The target, a PqqD family protein: MSDDTKLLFKQSIDVESNELPDGYVVHDRARDKVHFLNLTAAILFELCNGRNTVTAMEEFLQKHFDLPHAPTTEVESCLADLQSQGLIERIQAEAV

The starting binder, an antibody Fv: VH: QVQLVQSGAEVKKPGSSVKVSCKASGGSLISSTHGVSWVRQAPGQGLEWMGGILPFYGTANYAQKFQGRVTITADESTSTAYMELSSLRSEDTAVYYCARKRFLLTLAVWGQGTTVTVSS VL: DIQMTQSPSSVSTSVGDRVTITCRASQDIYSMLAWYQQKPGKAPKLLIYDASNLASGVPSRFSGSGSGTDFTLTISTLQPEDFATYYCQQSFSTLLTFGGGTKVDIK

A model of the two together, with the target as the first chain:
Amino acid sequence: MSDDTKLLFKQSIDVESNELPDGYVVHDRARDKVHFLNLTAAILFELCNGRNTVTAMEEFLQKHFDLPHAPTTEVESCLADLQSQGLIERIQAEAV
Amino acid sequence: QVQLVQSGAEVKKPGSSVKVSCKASGGSLISSTHGVSWVRQAPGQGLEWMGGILPFYGTANYAQKFQGRVTITADESTSTAYMELSSLRSEDTAVYYCARKRFLLTLAVWGQGTTVTVSS
Amino acid sequence: DIQMTQSPSSVSTSVGDRVTITCRASQDIYSMLAWYQQKPGKAPKLLIYDASNLASGVPSRFSGSGSGTDFTLTISTLQPEDFATYYCQQSFSTLLTFGGGTKVDIK
């Protein structure tokens, strides 16, 4: 079992999203850029609240898309893309 | 922005059926990002989810309690969803709400409610 | 189905008090929990989604916390308009379920 399931992500500061019928338009105010997120990316972006593990995101997608296996590769790739675009940031799990 | 307007109150006899409508204005009711849920509330009781239309699949799903008695449909051309409950009993007396469901399964926009009274 | 157990079922309290309501899920729902406020004769209103995110227009005296199975709604300084019934709802399963509700009444 990989420790990657304990990585947490949070939406970046000054990022504003607006819903579309097929996803999100996201305005990155810090960089003055507009991004379009398809439905899968929009779901992951919303789940990046600093409290959902990567495992939680994978289980949500598996259940809601009725997938035979957890979509680990797809989730990893999408999170990496969102992070490289500056829309989410990796954080450390908070110590209690 | 999006508002949901439901059909008017109904008085029904046991054994009959009721069909409640829910019309969206200011936006679409159903899309790949949004679905609909139907939630009822009997007098003095809590909220009870009945079923809804899923945003991703566009198909209906139902709480086990109502499976076989409830049918939920949508007409995209009129931005209207319908909930039909058959074989009514007195315990089906309730306020019936429609609510717009996001893909993360939260209910941000609610209709005003439709009172259905089942009495002999 | 995922059962949601809310406590207390009611609380008598005064304006200015801190109110805490708890919600327990029968299985791990991660942070996928919403809170609703309902006043008599009105439809419910979304307060909090994803356990801790305030819905648009919701005053900052409302806060949510928790993950896994145990969740809390807190009203830091109760206002007269906050007397209402509050419901939790798990948003993990496509078979949505609500808690039994918590009525917050004037003492």

The site centers on a hydrophobic helical surface formed by target residues Leu39, Ala42, Ile43, Leu47, Phe60 and Phe65. Around it lie Glu19 and Tyr24 on strands, Asn49, Arg51 and Asn52 in a loop, and the helical residues Glu46, Glu59, Lys63 and His64. Binder residues are marked VH or VL and numbered sequentially along each chain; unmarked residues belong to the target. Every structure, and every gain, loss or neutral result, is a computational estimate rather than a measurement. Each trial is compared with the reference, the best design so far, which is initially the starting Fv.

Trial 1 puts serine in place of VH Thr33, phenylalanine in place of VL Met32 and serine in place of VL Thr94. The modelled interface improves greatly. VH Ser33 trades packing on Asp22 for hydrogen bonds to Glu19, VL Phe32 reaches Leu47 as well as Phe60, and VL Ser94 adds a hydrogen bond to the His64 backbone. Any of these could contribute, and all three swaps enter the reference.

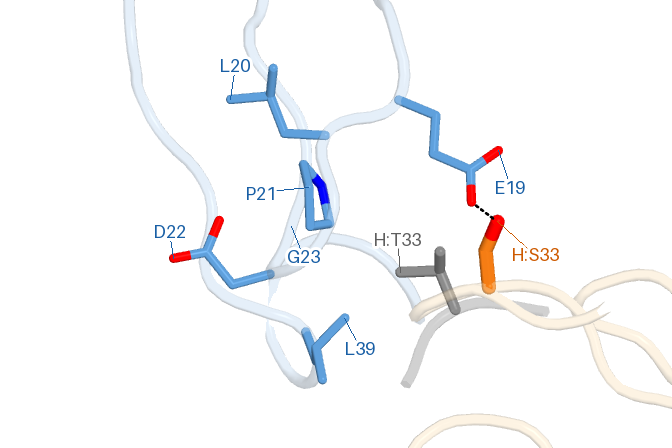
Serine (orange) in place of VH Thr33 (gray), with target residues including Glu19 and Asp22 in blue. Only one of the repeated predictions is pictured each time, with dashes for its possible hydrogen bonds; the text counts only contacts that most of the models share.

Trial 2 tests glycine in place of VH Ser33, leucine in place of VH Phe103 and arginine in place of VL Phe32. This is predicted to destabilize the complex severely. No reliable structure emerges, but the swaps remove a hydroxyl and two interface rings, and a charge is probably ill suited to Leu47 and Phe60.

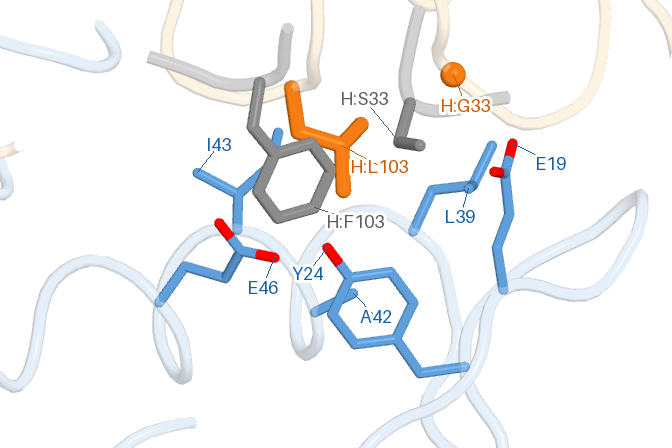
Leucine in place of VH Phe103 and glycine in place of VH Ser33, with Glu19, Tyr24 and Ile43.

Trial 3 has arginine in place of VH Ser33, isoleucine in place of VH Leu105 and threonine in place of VL Tyr30. The modelled interface deteriorates sharply. The binder shifts, with the arginine lying against Leu39 instead of bonding to Glu19, and the isoleucine meeting Leu47 instead of His64. Threonine seems too short to reproduce the tyrosine's packing on Ala56 and Glu59.

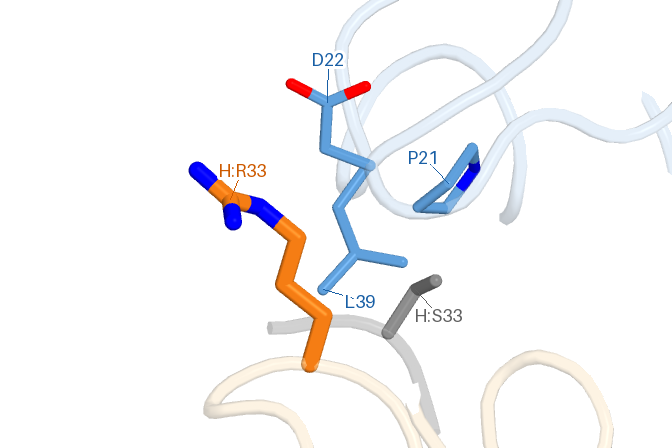
Arginine in place of VH Ser33, with Pro21, Asp22 and Leu39, the old binder overlaid on the new pose.

Trial 4 introduces lysine in place of VH Ser32, glutamine in place of VL Asn53 and tyrosine in place of VL Phe92. The set is computed to be unfavorable. The lysine bonds to the backbone at Pro21 rather than Leu20, and the glutamine loses the bond to Arg51. The tyrosine gains hydrogen bonds to Glu59 and His64 but leaves Phe60, perhaps a poor exchange.

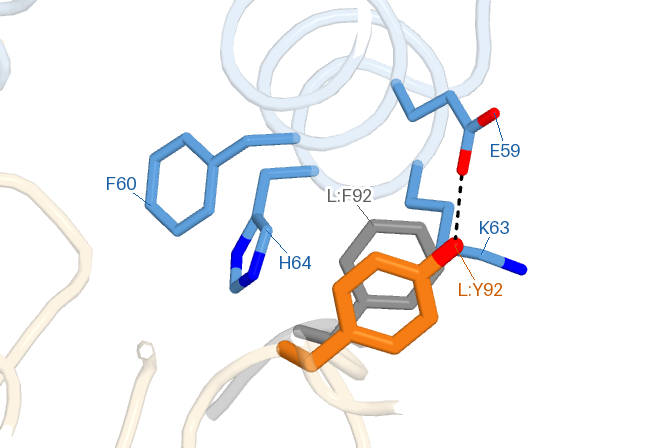
Tyrosine in place of VL Phe92, with Glu59, Phe60, Lys63 and His64.

Trial 5 puts threonine in place of both VH His34 and VL Asn53, and methionine in place of VL Phe32. A large destabilization is predicted. VH position 34 still only grazes Glu19, VL Thr53 drops the Arg51 bond, and the methionine retains both Leu47 and Phe60. These modest changes do not fully explain the size of the loss.

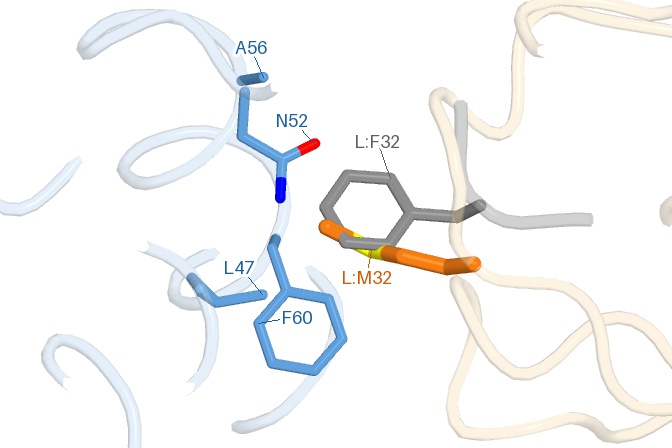
Methionine in place of VL Phe32, with Leu47 and Phe60.

Trial 6 combines tryptophan in place of VH Leu104, glycine in place of VL Phe32 and isoleucine in place of VL Phe92. It is computed to be highly unfavorable, and the binder cannot be placed with confidence. All three original side chains touch Phe60, so the swaps may dismantle the packing around that ring.

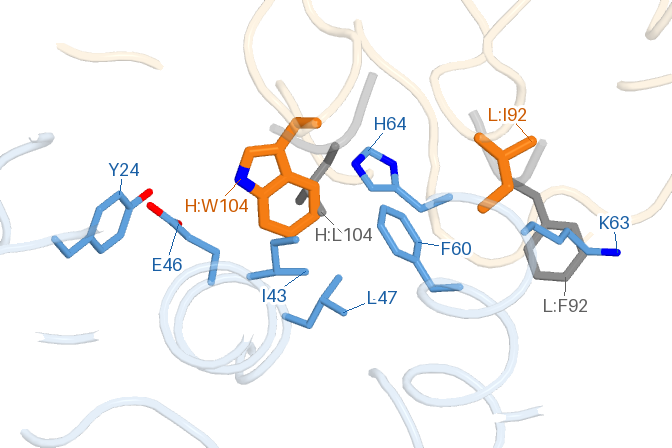
Tryptophan in place of VH Leu104 and isoleucine in place of VL Phe92, with Leu47, Phe60 and Lys63.

Trial 7 uses aspartate in place of VH Tyr57, histidine in place of VH Lys101 and methionine in place of VL Phe32. The modelled interface deteriorates greatly. In a shifted pose, the aspartate abandons Phe65, plausibly because a carboxylate suits that ring poorly, and the methionine keeps Phe60 but not Leu47. VH position 101 has no lasting contact before or after.

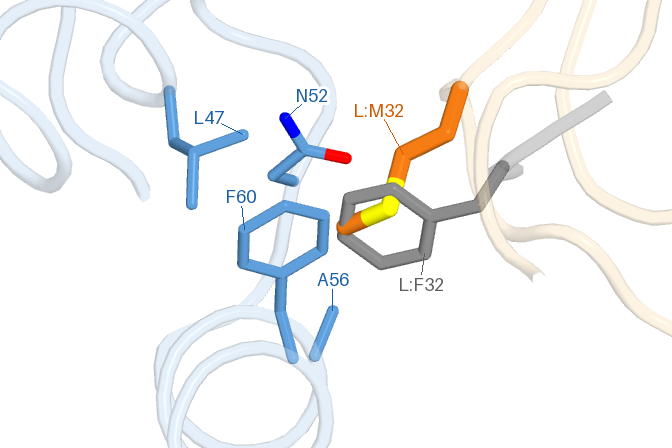
Methionine in place of VL Phe32, with Leu47, Asn52, Ala56 and Phe60.

Trial 8 sets tryptophan in place of VL Tyr30, glutamate in place of VL Asp50 and proline in place of VL Phe92. Together they are predicted to destabilize the complex strongly. Without a dependable structure the cause is uncertain, though proline may distort its loop while removing a ring that covers Glu59, Phe60 and Lys63.

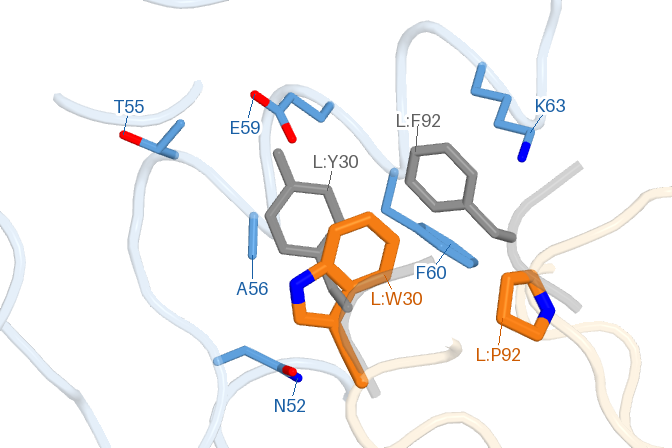
Tryptophan in place of VL Tyr30 and proline in place of VL Phe92, with Ala56, Glu59 and Phe60.

Trial 9, with serine in place of VL Tyr30 and asparagine in place of VL Ser94, is computed to be very unfavorable. The asparagine preserves the His64 contacts, whereas the serine exchanges packing on Ala56 and Glu59 for a hydrogen bond to Asn52. The missing ring is the likelier cause, although it is not tested alone.

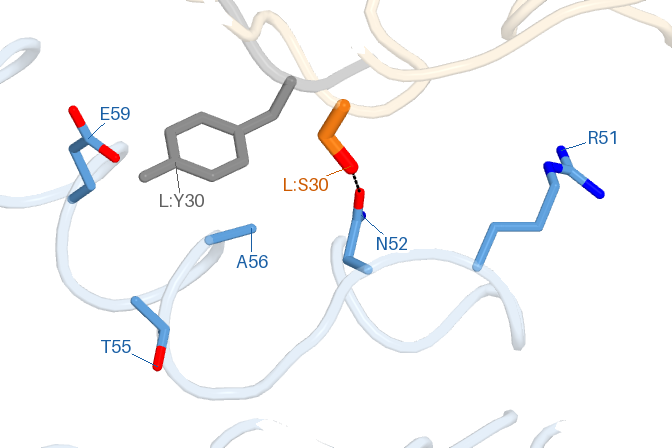
Serine in place of VL Tyr30, with Asn52, Ala56 and Glu59.

Trial 10 puts isoleucine in place of VH Leu29 and tyrosine in place of VH Arg102. The pair is predicted to stabilize the complex. The arginine, salt-bridged to Glu19 and Glu46 in the starting Fv, has no persistent partner in the reference, while the tyrosine hydrogen-bonds to Glu46. That bond may explain the gain, since VH position 29 stays off the target. Both swaps join the reference.

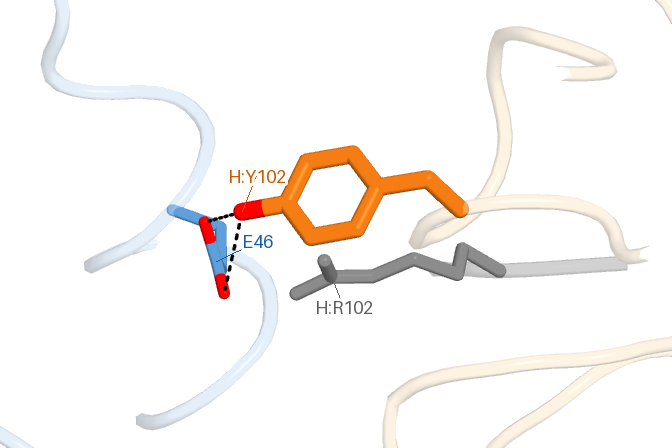
Tyrosine in place of VH Arg102, with Glu46.

Trial 11 tests tryptophan in place of both VH Tyr57 and VL Phe92, and glutamine in place of VL Ser94. The modelled interface deteriorates markedly. All three hydrogen-bond to His64, but VH Trp57 loses Leu39 and VL Trp92 loses Glu59. VH Leu104 also parts from His64 and Phe65, and VH Leu105 from Phe60, suggesting that the added bulk disturbs neighboring packing.

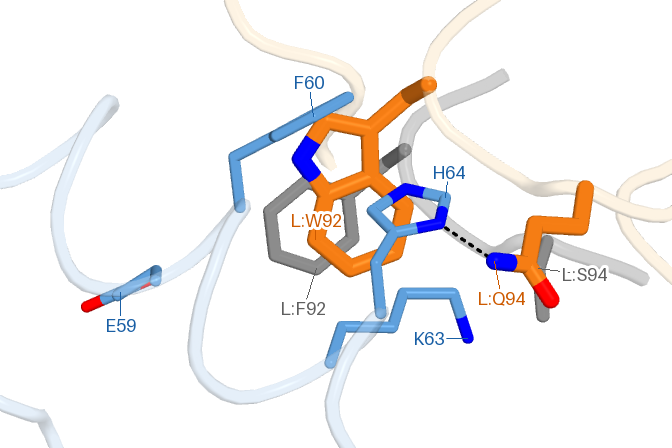
Tryptophan in place of VL Phe92 and glutamine in place of VL Ser94, with Phe60, Lys63 and His64.

Trial 12 has glycine in place of VH Phe56 and glutamine in place of VH Lys101. The computed effect is about neutral, and the reference stands. Neither new residue holds the target, and the ring's packing on Leu39 and Ile43 disappears. New contacts from VH Ser31 to Glu19 and VH Ser32 to Gly23 may compensate.

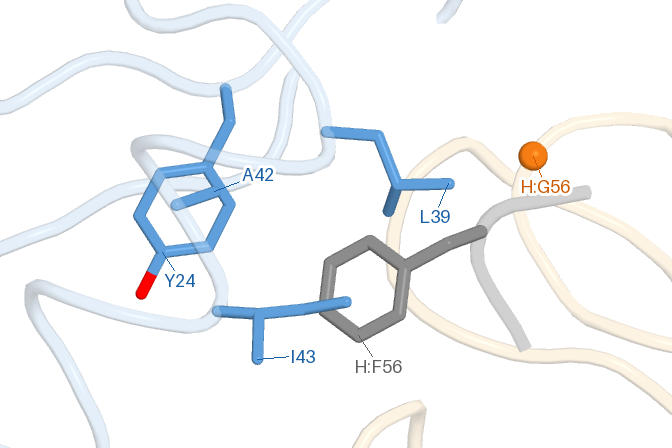
Glycine in place of VH Phe56, with Leu39 and Ile43.

Trial 13 introduces glutamine in place of VH Ser31, methionine in place of VH Tyr57 and valine in place of VL Ser91. Predicted stability is essentially unchanged, and none is kept. The glutamine rests against Glu19 instead of bonding to it, and the valine, like the serine, only brushes Phe60 and His64. Methionine loses Leu39 but retains Phe65, so a nonaromatic hydrophobe may suffice there.

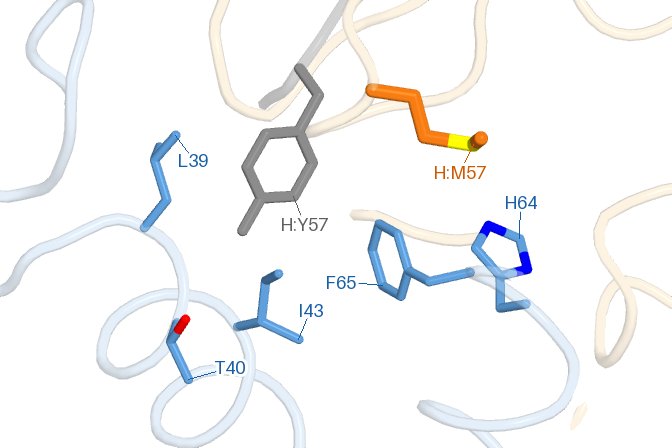
Methionine in place of VH Tyr57, with Leu39 and Phe65.

Trial 14 combines glycine in place of VH Ser33, isoleucine in place of VH Phe56 and arginine in place of VL Phe32. It is computed to be highly unfavorable and yields no trustworthy pose. The glycine and arginine recur from trial 2, which casts suspicion on losing the hydroxyl at Glu19, placing a charge beside Leu47 and Phe60, or both.

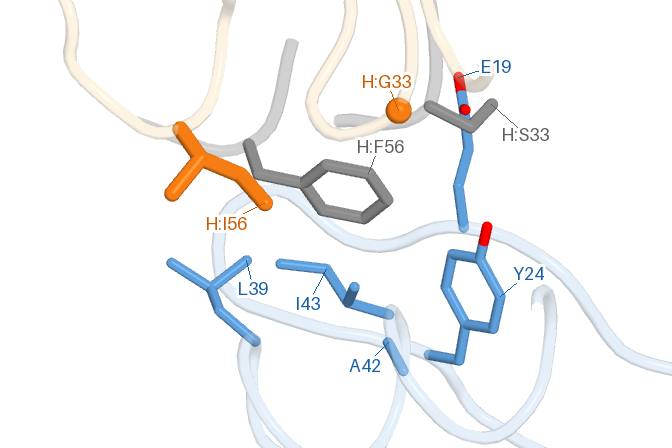
Isoleucine in place of VH Phe56 and glycine in place of VH Ser33, laid onto the earlier design's pose, with Glu19, Leu39 and Ile43.

Trial 15 uses lysine in place of VH Ser32, methionine in place of VH Tyr102 and valine in place of VH Leu104. These swaps are predicted to destabilize the complex. The first two forfeit hydrogen bonds to the Leu20 backbone and Glu46, respectively. As the binder shifts, the valine meets Glu46 and Leu47 instead of Phe60, His64 and Phe65, perhaps because it lacks leucine's reach.

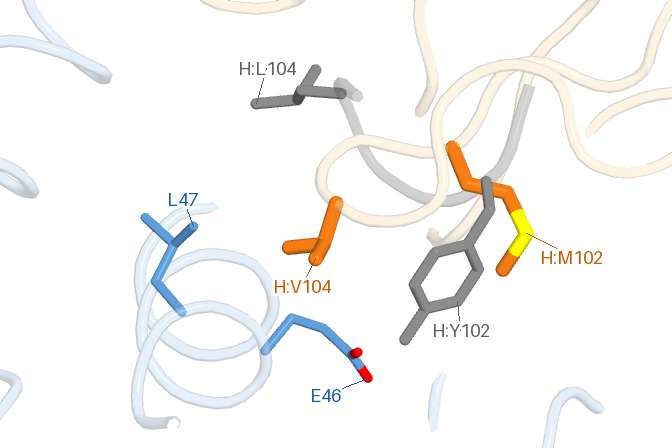
Valine in place of VH Leu104 and methionine in place of VH Tyr102, with Glu46 and Leu47, the old binder overlaid on the new pose.

Trial 16 puts glycine in place of VH Leu54, tyrosine in place of VH Thr106 and serine in place of VL Asn53. The modelled interface improves. The serine hydrogen-bonds to Arg51, which the asparagine no longer does in the reference. Neither new VH residue contacts the target steadily, but they may act indirectly, since VH Ser32 gains a bond to the Gly23 backbone and VH His34 one to Glu19. All three are carried into the reference.

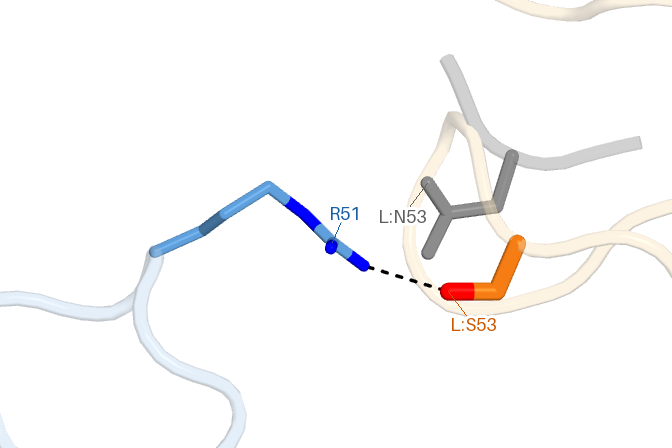
Serine in place of VL Asn53, with Arg51.

Trial 17 tests tryptophan in place of VL Asp50, glycine in place of VL Ser93 and glutamate in place of VL Ser94. A large destabilization is predicted. The tryptophan replaces a hydrogen bond to Asn49 with packing on Glu46 and Asn49, probably a poor match for such polar partners. The glycine trades Lys63 packing for a backbone bond to His64, and the glutamate scarcely reaches His64.

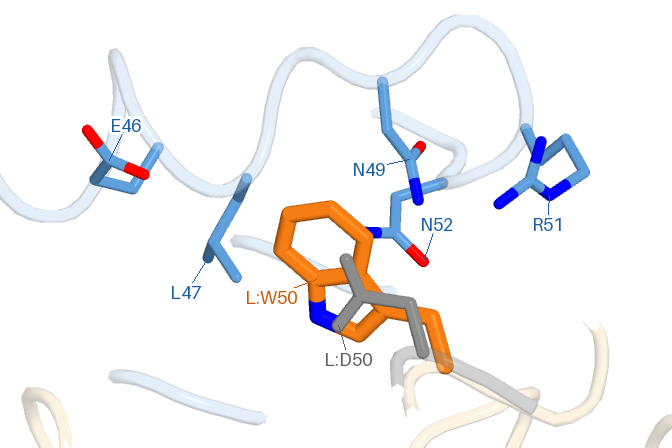
Tryptophan in place of VL Asp50, with Glu46, Asn49 and Arg51.

The best design is that of trial 16, predicted to form a far more stable complex than the starting Fv. It carries VH Ile29, Ser33, Gly54, Tyr102 and Tyr106, together with VL Phe32, Ser53 and Ser94.

Its sequence: VH: QVQLVQSGAEVKKPGSSVKVSCKASGGSIISSSHGVSWVRQAPGQGLEWMGGIGPFYGTANYAQKFQGRVTITADESTSTAYMELSSLRSEDTAVYYCARKYFLLYLAVWGQGTTVTVSS VL: DIQMTQSPSSVSTSVGDRVTITCRASQDIYSFLAWYQQKPGKAPKLLIYDASSLASGVPSRFSGSGSGTDFTLTISTLQPEDFATYYCQQSFSSLLTFGGGTKVDIK

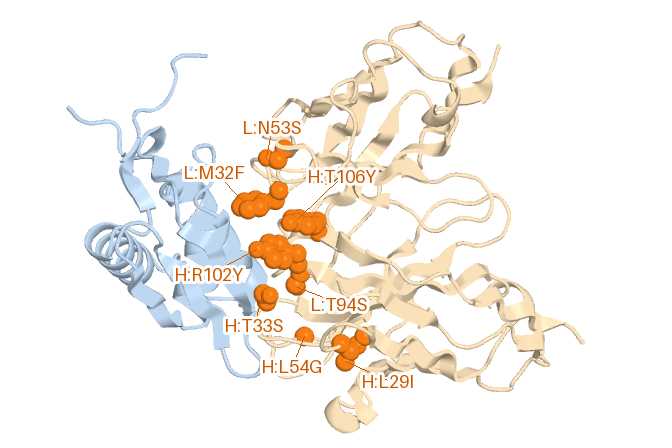
The final complex, with the target pale blue, the binder pale orange and side chains that differ from the start as orange spheres.

For this target, the predictions favor a hydrophobic center with a hydrogen-bonding rim, although grouped swaps leave individual contributions uncertain. In the center, they favor rings at VH 103 against Tyr24, Ala42 and Ile43, at VL 32 against Leu47 and Phe60, at VL 92 against Phe60 and Lys63, and at VL 30 against Ala56 and Glu59. VH Leu104 and VH Leu105 fill in around Phe60. At the rim, they favor serine at VH 33 for Glu19, at VL 53 for Arg51 and at VL 94 beside His64, with VH Tyr102 for Glu46 and VL Asp50 for Asn49. VH 56 and VH 57 appear more forgiving, accepting glycine and methionine, respectively, in the combinations tried. The predictions disfavor designs that put charges against the hydrophobic surface, shrink the central rings, or crowd the small serine positions with longer side chains.